Changing a minibinder against a Bradyrhizobium KTSC domain-containing protein

Target sequence: MSHAQMSQAYVIEVSDRTAGIVVSDNRGFCFFSSDRAFDGLDGGYFGSARAAERAVRALLQQRRPAS

Starting binder sequence: ELFKEKKVLLAEIPDERRYYKDEDGNNRTEAQIELSIYEGEDDDGNTVYLAEVKIIDAKTGDVLYEVALDPIKDEKLARKYLKLLYRVALRRVQ

All structures and effects on binding described here come from computation, not experiment.

Are L64N, L85G, R87S and R92H together predicted to strengthen binding to the target?

Result: No, predicted binding gets far weaker, and the variant has no reliable pose. In the starting binder, R87 forms a salt bridge with target D42 and a hydrogen bond to the S33 backbone, while R92 and the backbone of L64 hydrogen-bond to target Q5. The shorter side chains may fall short, and glycine at 85 may destabilize the binder's helix.

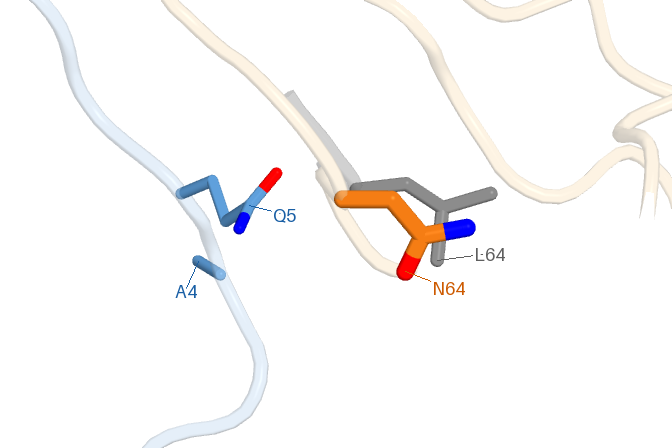
L64N near target A4 and Q5, with the variant overlaid on the earlier pose (old side chain gray, new orange, target residues blue). Only one of the repeated predictions is pictured each time, with dashes for its possible hydrogen bonds; a bond that most other predictions lack is treated as absent in the text.

Does modelled binding survive E23P, A68P, L69Y and L85V intact?

Result: No, it weakens greatly, with no dependable pose. A68 and L69 lie in the binder strand that pairs with the target: the A68 backbone hydrogen-bonds to target A9, and L69 rests against the same residue. Proline lacks an amide hydrogen and fits strands poorly, making A68P a plausible but unproven cause.

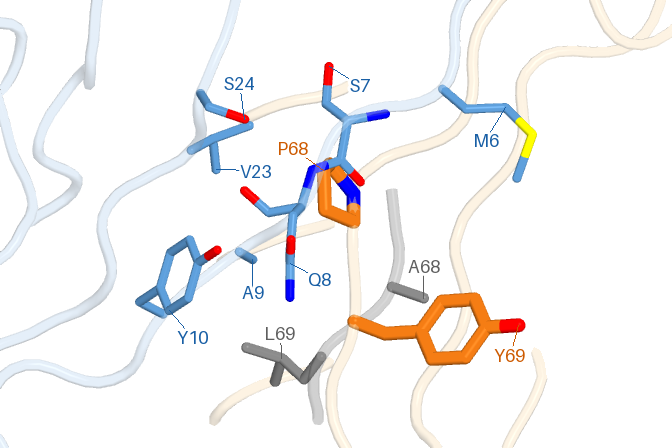
A68P and L69Y beside target S7, Q8, A9 and Y10, overlaid on the earlier pose.

Is the L77V, V88A variant expected to enhance binding?

Result: Yes, it enhances predicted binding and becomes the parent sequence. Both changes are in the binder's helix. Position 77 makes no consistent contact before or after, while alanine at 88 keeps valine's contacts with target V23 and F32. Binder Y81 and L85 now pack against target I21, and R91 hydrogen-bonds to target Y45. A smaller residue at 88 may let the helix settle closer.

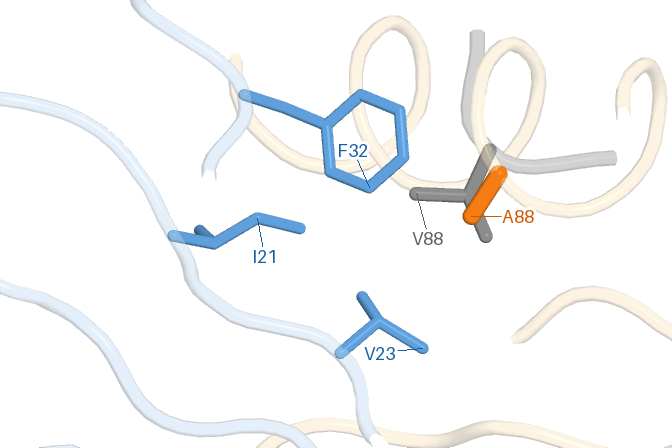
V88A facing target I21, V23 and F32.

Do V67A, D70Q, K73P and Y81A strengthen binding in the model?

Result: Yes, modelled binding strengthens, and all four pass into the parent sequence. The alanines only graze the target, where V67 had packed against target V23 and Y81 against V11, T18 and I21, with a hydrogen bond to T18. In the binder's loop, Q70 gains contact with target Y10 and I72 with V11, while P73 stays clear. Binder Y65 adds a hydrogen bond to target S7, although E23 loses one to N26. Less bulk may allow a better fit.

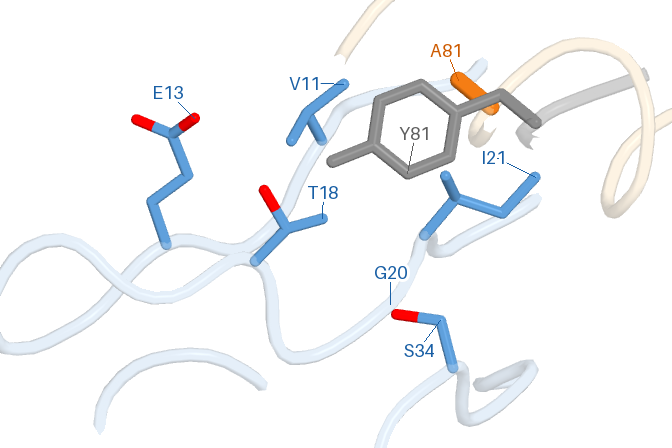
Y81A near target V11, T18 and I21.

Is binding predicted to survive E66A, A67G, A81E and R91M intact?

Result: No, predicted binding falls sharply, and no pose can be trusted. The changes shorten binder E66, which lay against target M6, and remove R91's hydrogen bond to target Y45. Glycine may loosen the pairing strand, and glutamate at 81 would bring a charge near hydrophobic target V11 and I21. Any of these could contribute.

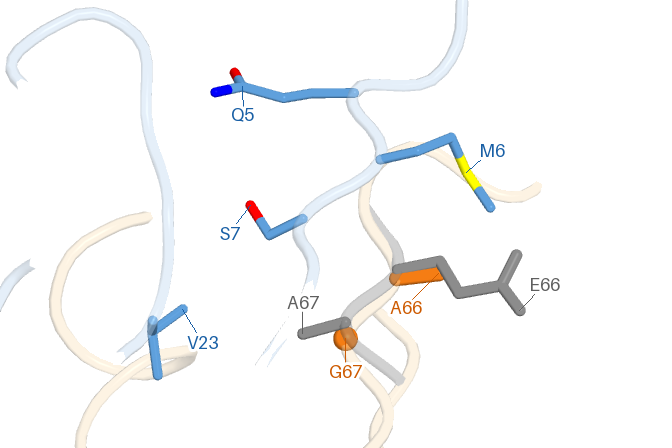
E66A and A67G alongside target Q5, M6, S7 and V23.

Does the L84V, A88Y variant enhance computed binding?

Result: No, it greatly reduces computed binding. Binder L84 spans target G20, I21, F32 and S34, whereas valine reaches only I21 and F32. Tyrosine at 88 keeps the contacts with target V23 and F32 and adds a hydrogen bond to D25. That bond apparently cannot offset the lost coverage or possible crowding by the ring.

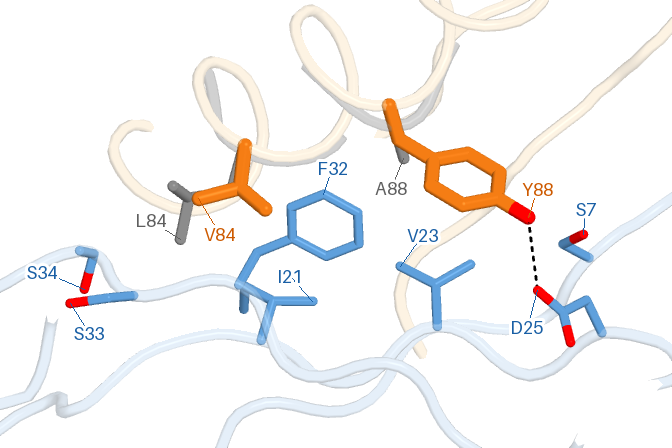
L84V and A88Y against target I21, V23, D25 and F32.

Are A67L, K80Y, L84S and A88M expected to strengthen binding?

Result: No, predicted binding is much weaker, despite new contacts. Binder L67 packs against target A9 and V23, and S84 hydrogen-bonds to the target backbone from F32 to S34. However, Y80 loses target S34, M88 loses V23, and binder L64 and Y65 lose their hydrogen bonds to target Q5 and S7. Added bulk may disturb the strand pairing, and serine offers little of leucine's hydrophobic surface.

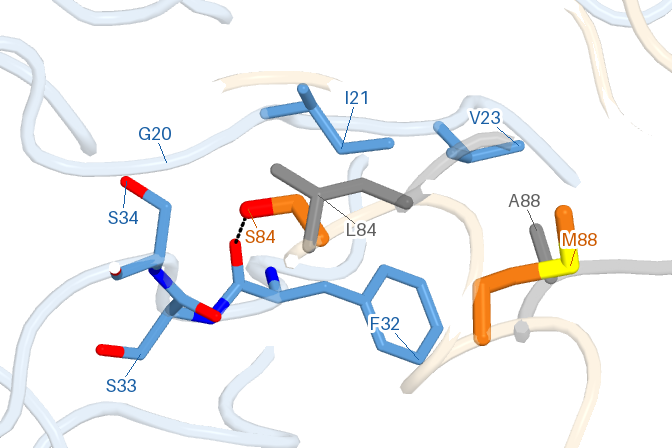
L84S and A88M near target I21, V23, F32, S33 and S34.

Does modelled binding come through E23M and Q70Y intact?

Result: No, it weakens markedly. Both positions are in binder loops. Methionine trades E23's hydrogen bond to target Q5 for contact with N26, and tyrosine fails to keep Q70's contact with target Y10. Binder Y65 also loses its bond to target S7, and I72 leaves V11. The original polar residues may help seat the edges of the interface.

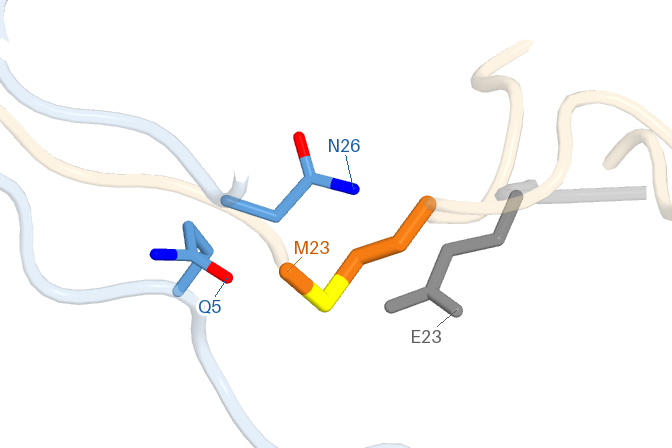
E23M beside target Q5 and N26.

Is the A81W, A88I variant predicted to enhance binding?

Result: No, predicted binding drops steeply, leaving no credible pose. In the parent sequence, A81 brushes target V11 and I21, and A88 sits against V23 and F32. Larger hydrophobic residues suit those partners chemically, but there is probably too little room for this pair.

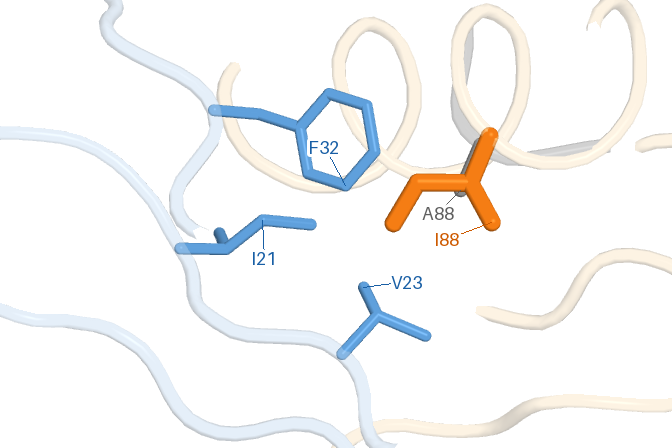
A88I near target I21, V23 and F32, overlaid on the earlier pose.

Do R87A and R92M strengthen computed binding?

Result: No, computed binding stays about the same. Alanine at 87 still touches target F32 but gives up the salt bridge to D42 and the hydrogen bond to the S33 backbone. Position 92 has only marginal contact either way, and binder Y65 loses target S7. These polar contacts seem dispensable here, perhaps because water competes for them.

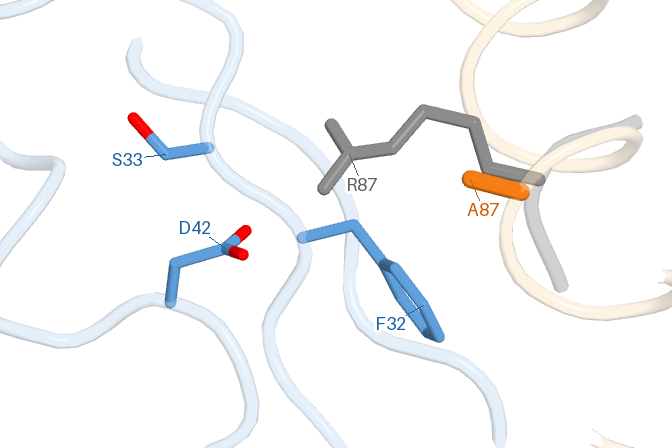
R87A with target F32, S33 and D42.

Is binding expected to survive Q70K and A88M intact?

Result: No, predicted binding weakens. Binder K70 keeps the contact with target Y10 and adds a backbone hydrogen bond to A9. M88 still meets target V23 and F32, but binder L84 and R87 both lose contact with F32. The longer side chain may push its helix neighbors off that ring.

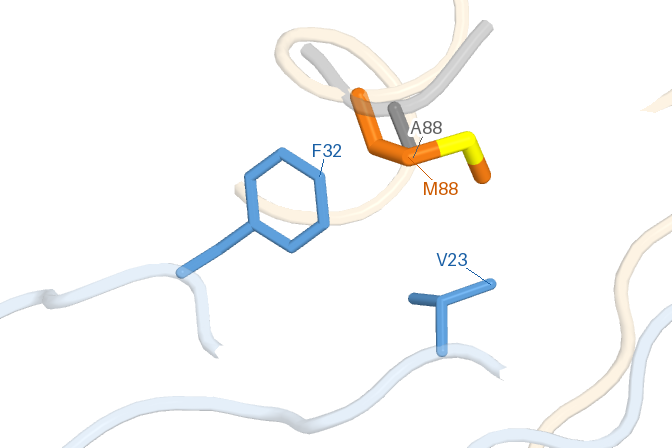
A88M against target V23 and F32.

Does the Y65K, A68S variant enhance modelled binding?

Result: No, it reduces modelled binding. Lysine at 65 keeps touching target Q5 and hydrogen-bonds to it, but loses tyrosine's packing and hydrogen bond with S7. Serine at 68, like alanine, only skims target S7 and A9. An aromatic ring may suit this stretch of the pairing strand better than a flexible, charged chain.

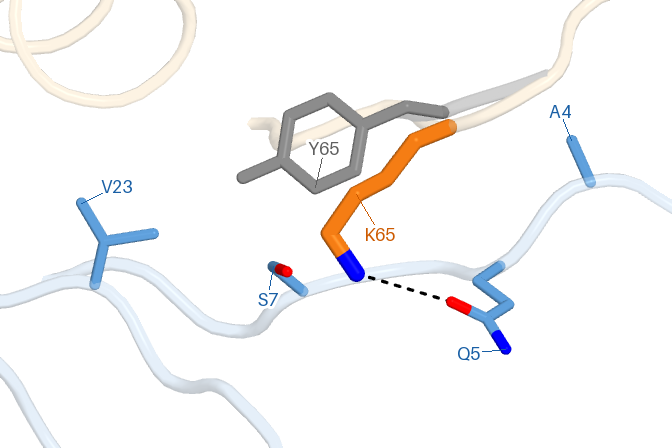
Y65K near target Q5 and S7.

Are D62E and K80I predicted to strengthen binding?

Result: Yes, predicted binding is stronger, and both changes join the parent sequence. Loop position 62 makes no lasting contact with either residue. On the helix, K80 lay against target T18 and S34, whereas isoleucine just brushes S34. Binder L84 gains target S33, but Y65 loses S7 and A88 loses V23. The contacts do not explain the improvement.

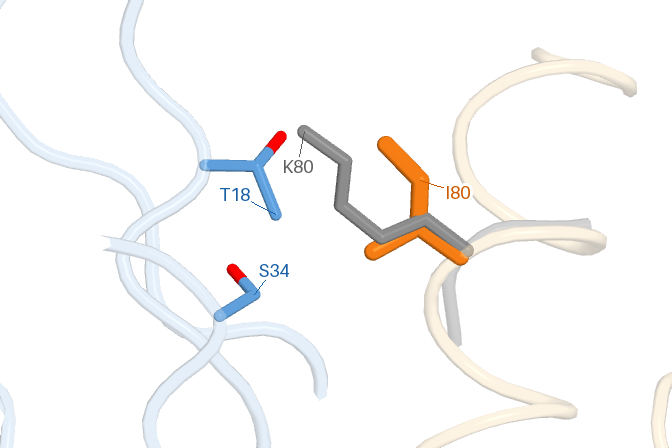
K80I beside target T18 and S34.

Does computed binding survive K4R and E34K intact?

Result: Yes, it is essentially intact, and the parent sequence stays as it is. Neither binder position makes regular contact with the target before or after, which probably explains why even the charge reversal at 34 is tolerated.

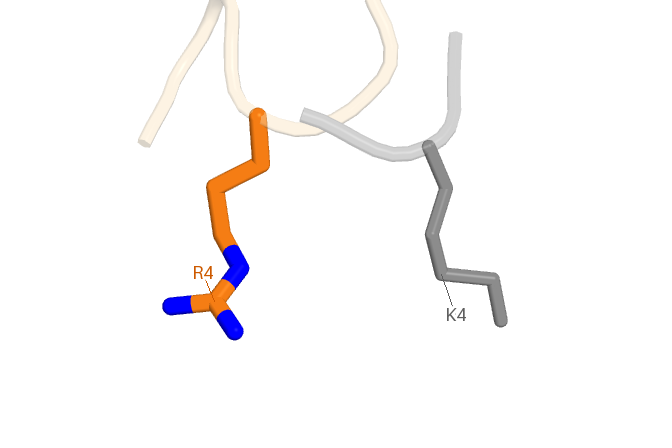
K4R, with the old binder overlaid on the new pose and no target residue close enough to show.

Is the Y65E, L84I, L85M, R92H variant expected to enhance binding?

Result: No, predicted binding is far weaker, with no convincing pose. In the parent sequence, Y65 rests on target Q5, L85 on I21, and L84 on G20, I21 and F32 to S34, while R92 hardly touches the target. Isoleucine branches closer to the backbone than leucine and may fit that broad patch poorly, though the other changes could also be responsible.

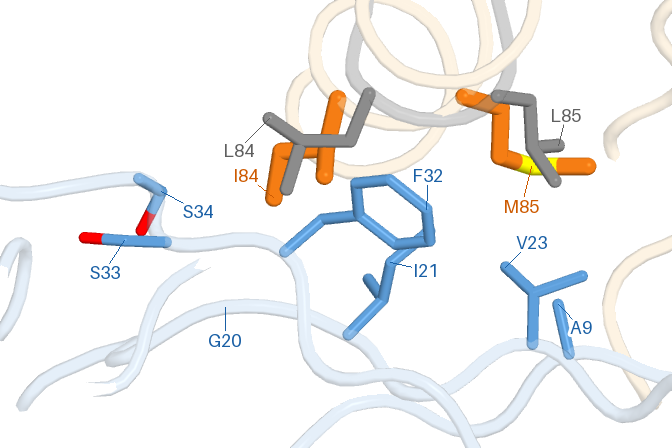
L84I and L85M facing target G20, I21, F32, S33 and S34.

Do A67G and L85Y strengthen binding in the model?

Result: No, modelled binding gets weaker. Binder L85 touched target I21, and tyrosine extends this to A9 and V23 while hydrogen-bonding to S7. Binder Y65 regains target S7 and A88 regains V23, but G67 loses its slight contact with V23 and L69 loses V11. A looser strand or a crowded ring may outweigh the additions.

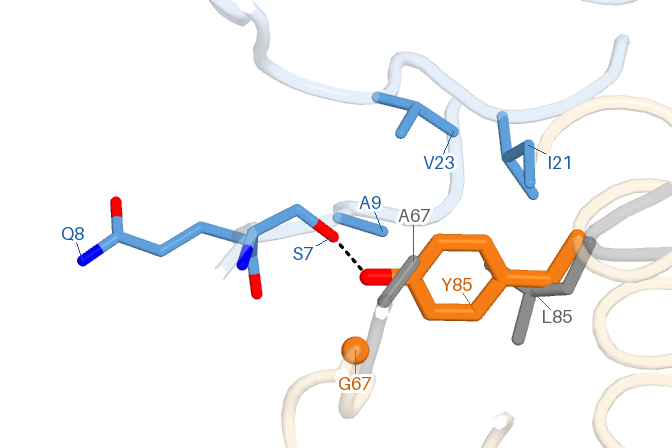
L85Y and A67G near target S7, A9, I21 and V23.

The best design overall carries D62E, V67A, D70Q, K73P, L77V, K80I, Y81A and V88A. It has a confidently modelled interface and is predicted to bind far better than the starting binder.

Final binder sequence: ELFKEKKVLLAEIPDERRYYKDEDGNNRTEAQIELSIYEGEDDDGNTVYLAEVKIIDAKTGEVLYEAALQPIPDEKVARIALKLLYRAALRRVQ

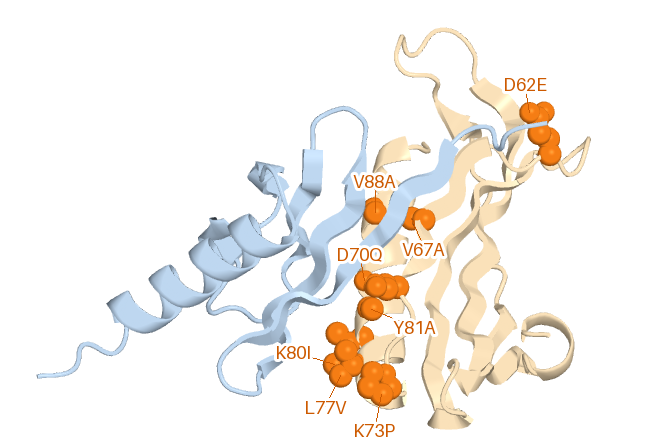
The final complex, with the target pale blue, the binder pale orange and side chains that differ from the start as orange spheres.

What does this target want from a binder?

The predictions favor a strand that pairs with the target backbone at Q5, S7 and A9, through binder E66, A68 and the adjoining loop residue Q70. Around it, aromatic Y65 covers target Q5, E66 covers M6, Q70 meets Y10, and hydrophobic L69, I72 and V77 gather on V11. On the helix, they favor leucine at 84 across target G20, I21 and F32 to S34, leucine at 85 against I21, and alanine at 88 against F32, flanked by R87 and R91. R87's salt bridge to target D42 appears optional.

Small residues are favored at binder 67, 81 and 88, with alanine at each. The predictions argue against enlarging these, replacing L84 or L85, or putting proline or glycine in the pairing strand, and extra hydrogen bonds do not assure a gain. Because every variant combines changes, these preferences are inferred from patterns rather than isolated effects.